An exposed methionine in a loop and a phenylalanine on a strand mark the two ends of the binding site on diadenosine tetraphosphate hydrolase from Bacteroidota, the target of an 87-residue minibinder. All structures and binding effects described here are a prediction model's plausible estimates, and none has been measured.

Target sequence: MNWKDITYLKSGSEIQKQAFKCLNTLQIFDLLAAHSPILTGTIPIGISIDSSDLDIACNYMDADKFEKKIQSLFGEQKEFKIQQKEKNGYWVVIATFNFQNFPIELFGSLFPPTSQNSYRHMLIEHRILQLLGEDFKQQIIHLKQNGLKTEPAFAKLFQLDGDPFQQLLEMDDLTDTEILQQWNRS

Starting binder: DDYDDDYDDDYFKSFFNFSGGEEDFELPSVEELREKYKEEIKKLSEKYGNVSDETLDYLFELIKKQVKKISSSEFLFILDNKIKKLQ

Computed backbone of the complex, before any changes:
């Protein structure tokens, strides 16, 4: 799967087609091309719920310049907010707004999107969904509709102990056979 | 409130998948960085066609402005990415 190209949404579910139209109308991948944008989260992998947003991971050279660019491009959008936040020793830039009934989040970082946790989680979640199929997918969606976040929902079904976000990243070190064996023991 | 959940401690825990043992540190002076990572910086510079000292100093100051603590592998990875983007 080429996650850097959102054209896969065009042939997807109804919500994925609506997401494609939304992102294309905003021209967000063209306007942010210098920032290596990747759509992440649950809409790309087909486990979204009604409250799900469009999450876009970006890379920047300079946080202040990125913030000014995002403000200039999207600052008039409905409910636009932007801030720099410090976590775990470095700053990130986060912008949120609404367009065409989607909450949209732009997440900017010093790290390339392929090294960001939102992308890494999406990849292992997608891999598990491909291995386990529709019944597992519906169980994830059900747990999320009842209030769990995505990674905790996966951890609950696999009966993982500890931090769901870290445990799920560690599952990517397993082979497909090992994932299937762990599921059959759950 | 769900729109803010992406920023909790767990969301930020790891941006790299580098194997362990590294300690986080506050970035020292440019001179100290050049000495501490002399061989790694030399390799990165050669990878991209010999990056000038002036450019490296600019990038070091830019990274310092945007971090409080960072591991050695994260610093070198960010530096690599920034040099690549200047190409």
């Amino acid at each position: 799967m080429n996650w850097k190209d959102i054209t896969y949404l065009k042939s997807g579910s109804e919500i994925q087609k609506q997401a494609f139209k939304c992102l294309n109308t905003l021209q967000i991948f063209d306007l942010l091309a210098a920032h290596s944008p990747i759509l992440t989260g649950t809409i790309p992998i087909g486990i979204s719920i009604d409250s799900s947003d469009l999450d876009i991971a970006c890379n920047y050279m300079d946080a202040d310049k990125f913030e000014k660019k995002i403000q200039s491009l999207f600052g008039e959008q409905k409910e636009f907010k932007i801030q720099q936040k410090e976590k775990n020793g470095y700053w990130v830039v986060i912008a949120t707004f609404n367009f065409q009934n989607f909450p949209i989040e732009l997440f900017g970082s010093l790290f390339p999107p392929t090294s960001q946790n939102s992308y890494r989680h999406m990849l292992i979640e997608h891999r598990i969904l491909q291995l386990l199929g529709e019944d597992f997918k519906q169980q994830i969606i059900h747990l999320k509709q009842n209030g769990l976040k995505t990674e905790p929902a996966f951890a609950k079904l696999f009966q993982l102990d500890g931090d769901p976000f870290q445990q799920l990243l560690e599952m990517d070190d397993l082979t497909d056979t090992e994932i299937l064996q762990q599921w059959n023991r759950s | 409130d769900d729109y803010d959940d992406d920023y909790d401690d767990d969301y930020f825990k790891s941006f790299f998948n580098f194997s362990g043992g590294e300690e986080d540190f506050e970035l020292p002076s440019v001179e100290e960085l050049r000495e501490k990572y002399k061989e790694e910086i030399k390799k990165l510079s050669e990878k991209y066609g010999n990056v000038s000292d002036e450019t490296l100093d600019y990038l070091f100051e830019l990274i310092k402005k945007q971090v409080k603590k960072i591991s050695s592998s994260e610093f070198l990875f960010i530096l690599d990415n920034k040099i690549k983007k200047l190409q």

Binder helices 3 and 4 gather around the target's Met61, while helix 1 and the preceding loop cover its Phe107. Every mutation is in the binder, and each mutant is compared with the template, the best design so far.

## Y7V and F15L

Next to the starting template, the Y7V/F15L mutant is predicted to bind about equally well. Binder Tyr7 lies against target Lys85, Ile94 and Phe107 and hydrogen-bonds to Glu105, whereas valine makes no lasting contact. In helix 1, Leu15 gives up the phenylalanine's packing against target Phe107 and Phe111. These aromatic contacts seem dispensable here, but neither mutation is kept.

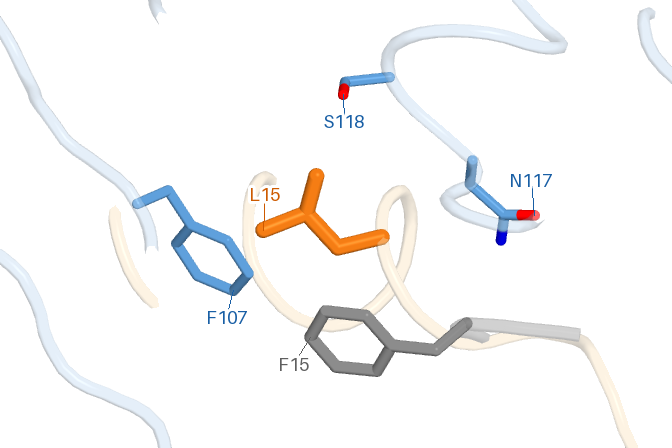
F15L near target Phe107, Asn117 and Ser118, with the old binder overlaid on the new pose (old side chain gray, new orange, target blue). The close-ups each come from a single predicted structure, whose polar contacts are dashed; the text follows the consensus of the predictions, so the two can differ.

## F16M and D24K

F16M with D24K yields a binder expected to grip far more firmly, and it becomes the template. Loop residue 16 trades packing on target Phe111 for a glancing contact with Arg120. Binder Lys24 hydrogen-bonds to the backbone of target Asn88, where aspartate had no stable partner. Lysine's long reach and donor group may help, but the two effects cannot be separated.

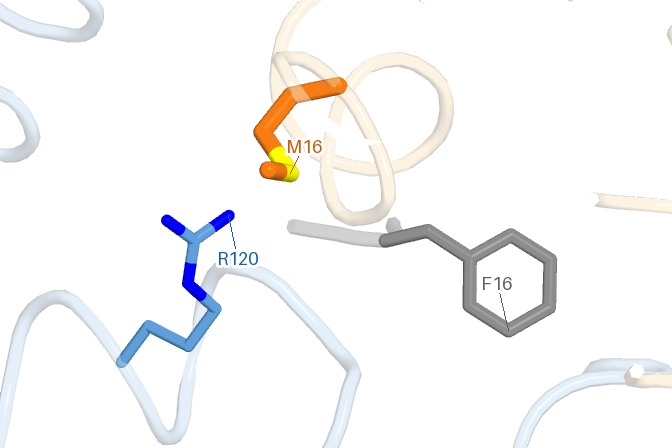
F16M near target Arg120, with the old binder overlaid on the new pose.

## Y58Q

With Y58Q, computed binding comes out weaker, so the template stands. Neither side chain at this helix 3 position contacts the target steadily, and binder Lys68 even gains a salt bridge to target Glu86. The contacts do not explain the loss.

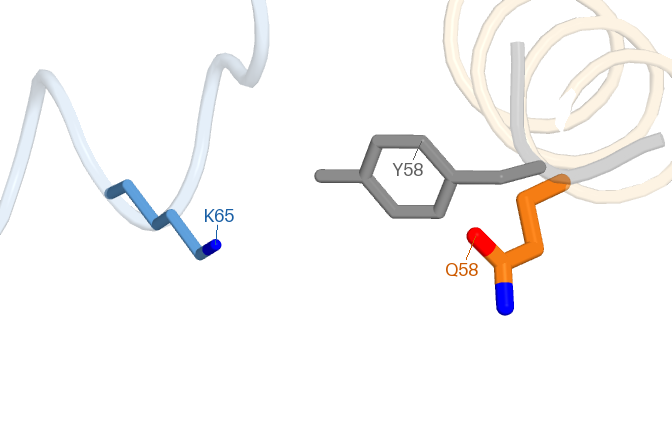
Y58Q beside target Lys65.

## N17S

Predicted engagement by the N17S mutant is essentially unchanged, and asparagine stays. This loop residue grazes target Gln166 before the mutation and Arg120 afterwards, so little seems to depend on it.

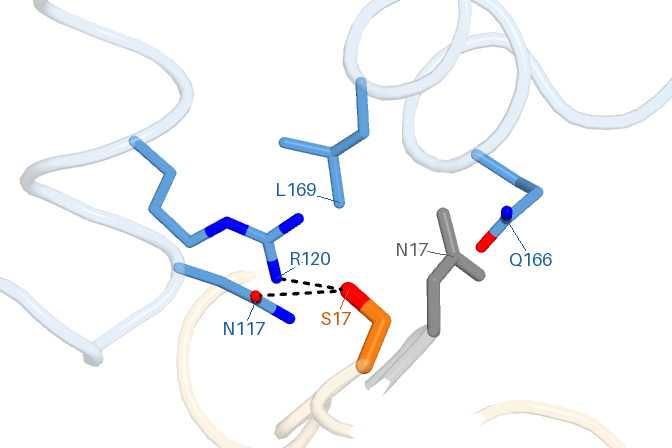
N17S near target Arg120 and Gln166, with the old binder overlaid on the new pose.

## D9S

When D9S is applied, modelled binding holds about level. In helix 1, Asp9 only brushes target Lys87, and serine has no regular partner. Binder Phe12 also leaves target Lys87 and Phe107 at no evident cost. The template is retained.

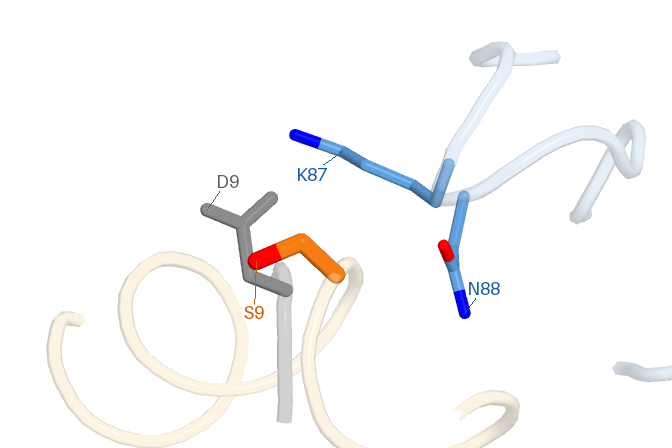
D9S beside target Lys87 and Asn88.

## N81Q and K85R

The N81Q/K85R mutant is predicted to bind about as well as the template and is not adopted. In helix 4, residue 81 stays against target Pro112 but loses its hydrogen bond to Asn59. Binder Arg85 bonds to target Asn59 in place of Ser36 while still holding the Ala34 backbone, so one mutation may offset the other.

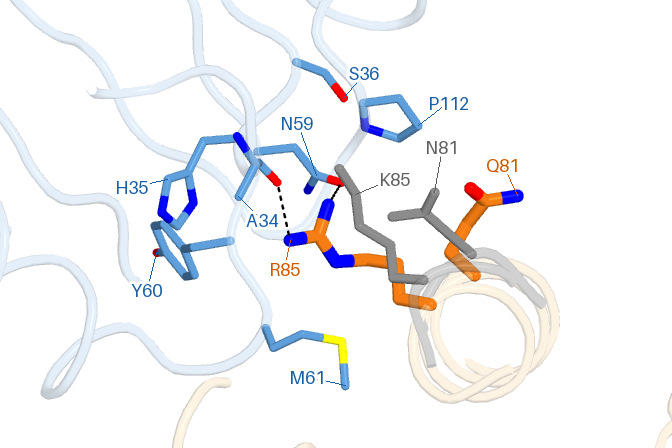
N81Q and K85R among target Ala34, Ser36, Asn59, Met61 and Pro112.

## S14V

S14V yields a binder expected to grip about as firmly, and serine remains. Ser14 in helix 1 skims target Gln116, Asn117 and Arg120, and valine skims Tyr90 and Asn117. The added hydrophobic surface apparently finds nowhere to settle.

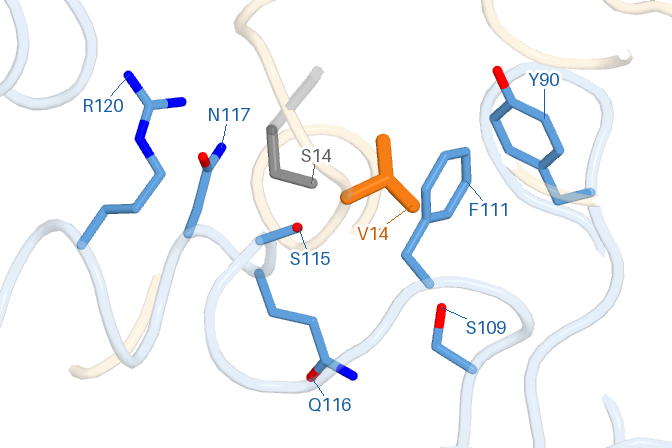
S14V near target Tyr90, Gln116, Asn117 and Arg120.

## Q66W

With Q66W, predicted binding comes out stronger, giving a new template. Gln66 in helix 3 hydrogen-bonds to the backbone of target Met61 and Ala63. Tryptophan instead bonds to target Asp62 and spreads over Ala63, Asp64, Gln84 and Trp91, keeping the backbone pairing with Trp91. The indole probably suits this patch by combining a broad face with a hydrogen-bond donor. The binder also shifts, bringing its Tyr11 onto target Ile94 and Glu105.

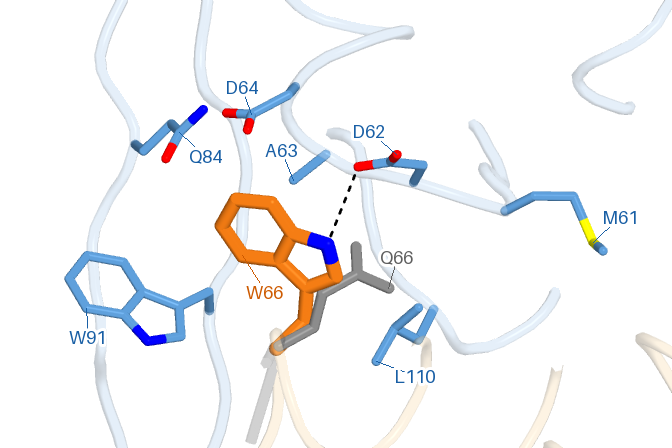
Q66W among target Asp62, Ala63, Asp64, Gln84 and Trp91.

## D4H and Y58S

Modelled engagement by the D4H/Y58S mutant wanes sharply, and both mutations are dropped. Loop residue 4 loses a backbone hydrogen bond to target Lys85, and residue 58 its faint contact with target Lys65. As the binder moves, its Tyr7 and Tyr11 leave target Ile94. Given Y58Q, Tyr58 may support the binder's own fold, although D4H could also contribute.

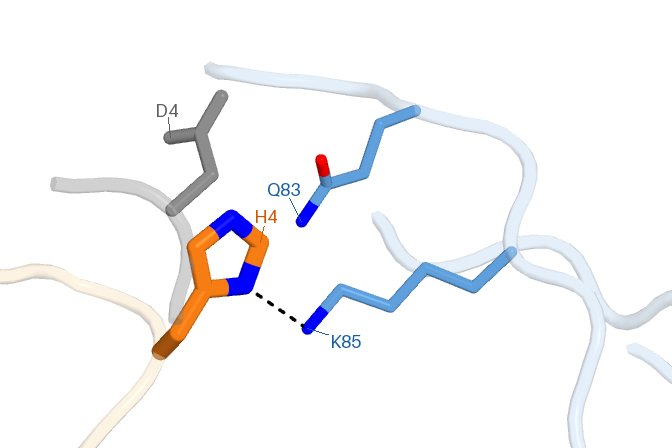
D4H near target Gln83 and Lys85, with the old binder overlaid on the new pose.

## Y11F and F18H

When Y11F and F18H are applied, binding is expected to stay about the same, and neither is kept. In helix 1, Phe11 preserves the packing on target Ile94, Glu105 and Phe107 but lacks the hydroxyl that bonds to Glu105. Loop residue His18 gains a hydrogen bond to target Gln166. Either the hydroxyl matters little or the new bond compensates.

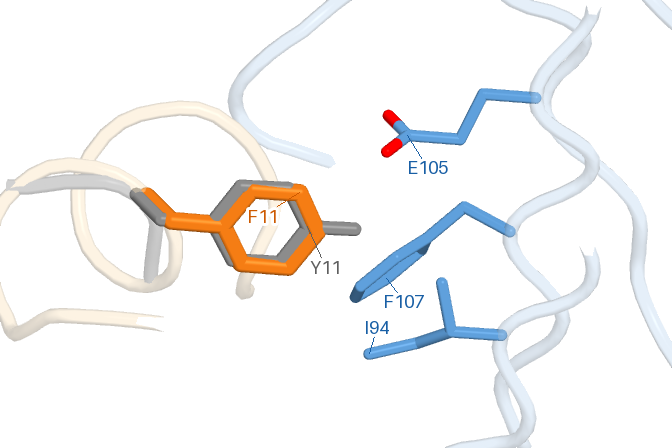
Y11F against target Ile94, Glu105 and Phe107.

## K69N

Next to the template, the K69N mutant is predicted to bind worse and is set aside. This loop position keeps its backbone hydrogen bond with target Gly89, but the binder repositions, withdrawing Asp10 from target Phe165 and Tyr11 from target Ile94. Lysine may help indirectly, by maintaining the loop's geometry.

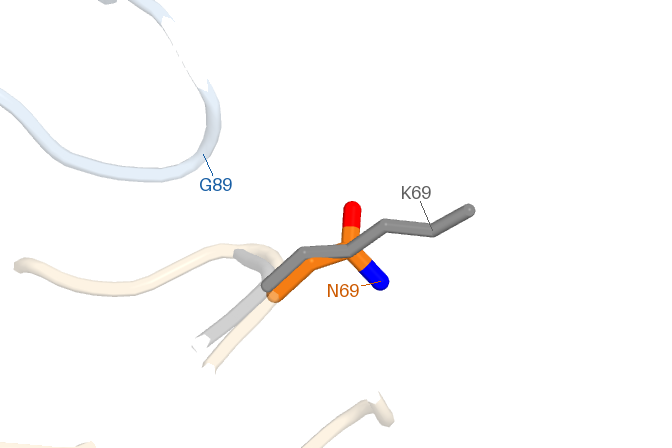
K69N beside target Gly89.

## K82E

K82E yields a binder expected to grip far less firmly, so lysine stays. Lys82 in helix 4 rests on target Met61 and hydrogen-bonds to its backbone, whereas the mutant cannot be placed reliably. Glutamate cannot donate that bond and may be repelled by nearby target Asp62.

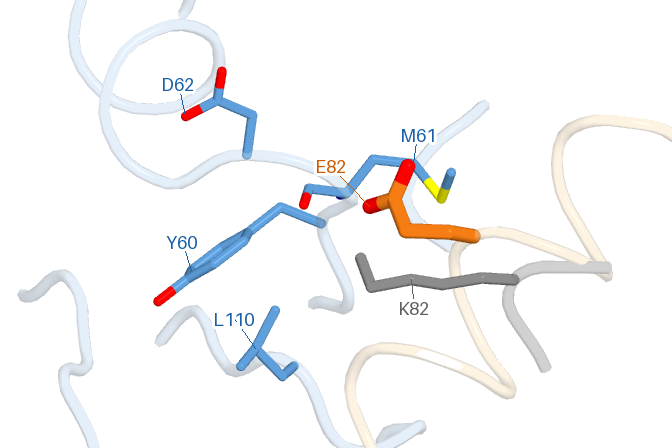
K82E near target Met61 and Asp62, with the mutant overlaid on the template's pose.

## K24Y and K69L

With K24Y and K69L, computed binding comes out much weaker, and the pair is discarded. In the template, these loop lysines hold the target backbone at Asn88 and Gly89, respectively. The mutant's placement is uncertain, so disruption of this loop contact is only an inference, and neither mutation can be singled out.

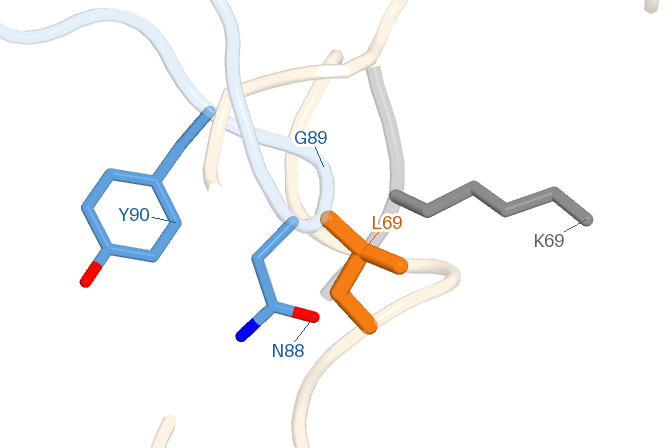
K69L near target Asn88, Gly89 and Tyr90, with the mutant overlaid on the template's pose.

## D10W

Predicted engagement by the D10W mutant declines, leaving the template in place. Both side chains at this helix 1 position lie against target Phe165. Binder Phe12 gains packing, but Tyr7 loses target Ile94 and Met16 loses target Phe107, suggesting that the bulky ring rearranges its neighbours unfavorably.

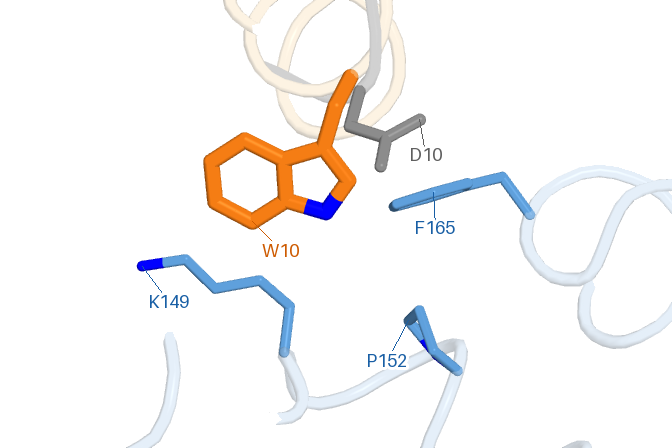
D10W near target Lys149, Pro152 and Phe165.

## F15K

When F15K is applied, binding is predicted to strengthen, and the mutant becomes the template. Phe15 in helix 1 sits against target Asp55, Phe107 and Ser118. Lysine keeps the Phe107 contact and the backbone bond with target Asn117 while adding salt bridges to Asp55 and Glu105. Its hydrocarbon stem and charged tip appear well matched to an aromatic ring bordered by acids.

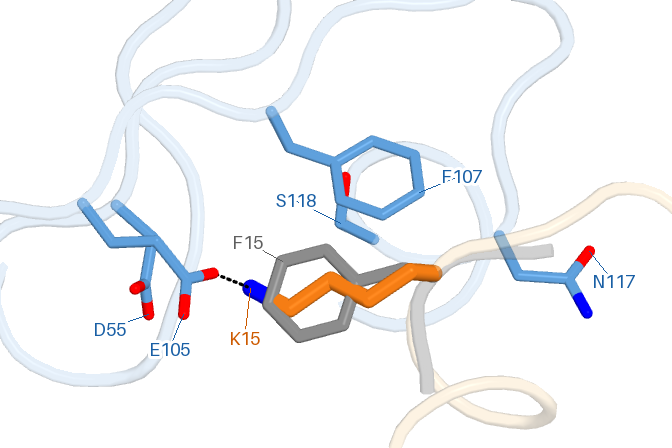
F15K among target Asp55, Glu105, Phe107 and Asn117.

## K13A

The K13A mutant is modelled to bind about as well as the template and is not carried forward. Alanine in helix 1 loses the salt bridge to target Asp163 but retains contact with Phe165 and the backbone bond to Asn117. This charge pair seems to contribute little.

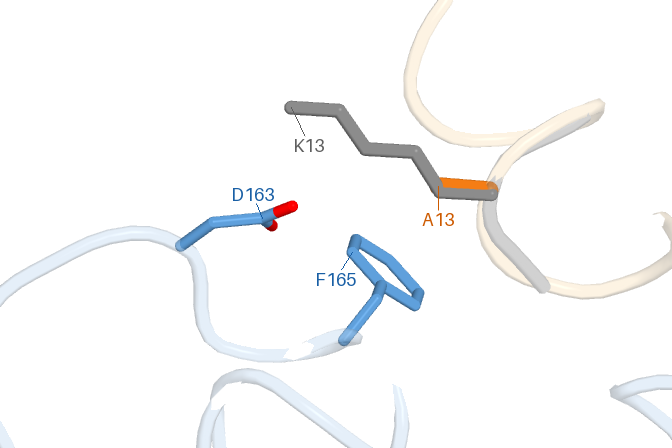
K13A beside target Asp163 and Phe165.

## F18Q and K65Y

F18Q with K65Y yields a binder expected to hold far more weakly, and the template stands. Loop residue Phe18 only grazes target Asn117, while Lys65 in binder helix 3 forms a salt bridge with target Asp64. Losing that bridge may matter, but the mutant has no dependable pose and neither mutation is tested alone.

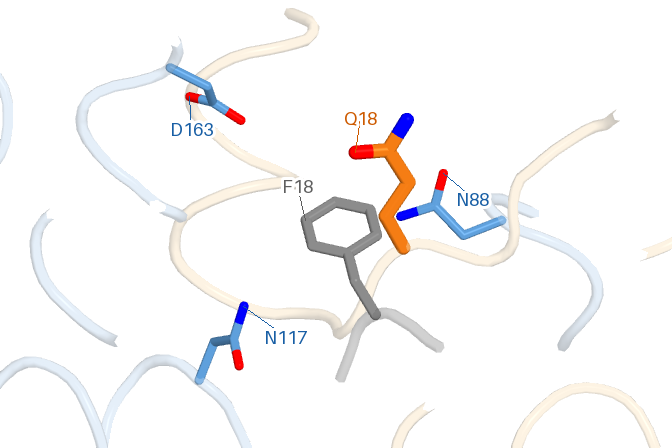
F18Q near target Asn88, Asn117 and Asp163.

## K13S and K15Y

With K13S and K15Y, predicted binding comes out far weaker, and neither is kept. Helix 1 loses its salt bridges to target Asp55, Glu105 and Asp163 and moves, placing Ser13 by target Asn88 and Tyr15 on target Tyr90. Because K13A is tolerated, K15Y is the likelier cause, though it is not isolated.

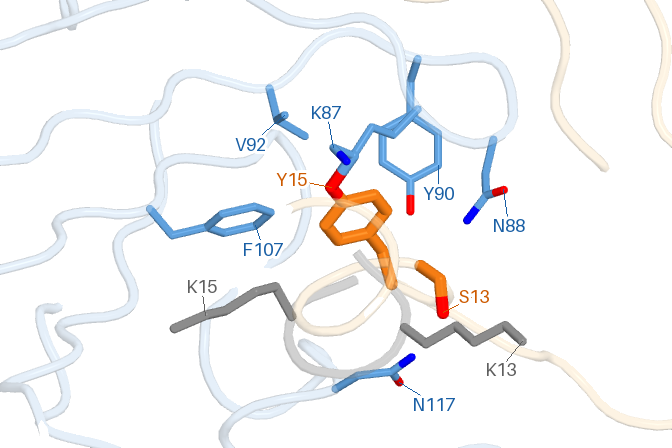
K13S and K15Y near target Asn88, Tyr90, Phe107 and Asn117, with the old binder overlaid on the new pose.

## The best design and what the target favors

The best design carries F15K, F16M, D24K and Q66W, and is predicted to bind far better than the start, with a confidently modelled interface.

Final binder: DDYDDDYDDDYFKSKMNFSGGEEKFELPSVEELREKYKEEIKKLSEKYGNVSDETLDYLFELIKKWVKKISSSEFLFILDNKIKKLQ

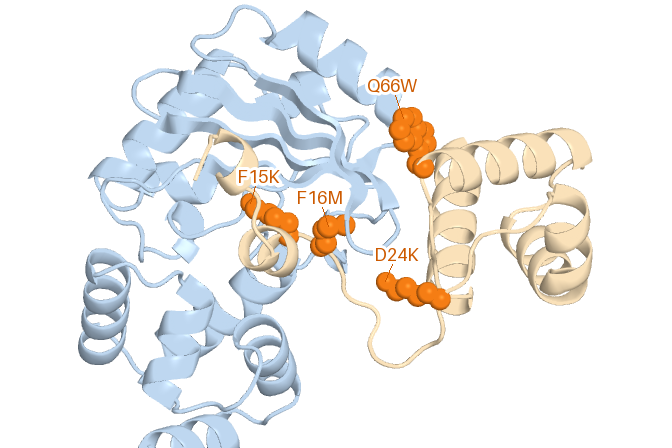
The final complex, with the target pale blue, the binder pale orange and side chains that differ from the start as orange spheres.

The predictions favor a lysine at binder position 15, reaching target Asp55 and Glu105, and a tryptophan at 66, against target Trp91. They also favor a long, positively charged donor at 82 for the backbone of target Met61. Binder Met16 and Lys24 are supported as a pair: in the final model, the flexible methionine lies against target Lys87, Tyr90, Val92 and Phe107, and the lysine reaches Asn88. An aromatic ring at binder position 11 covers target Ile94 and Phe107, while binder Phe77 and Ile78, which are never varied, cover target Phe111.

Binder positions 9, 13, 14 and 17 tolerate the small side chains tried singly. The predictions disfavor an acid at 82, a bulky ring at 10, and replacement of Tyr58 or Lys69. Less certainly, since the evidence comes from paired mutations, they also disfavor tyrosine in place of the lysines at 15, 24 and 65.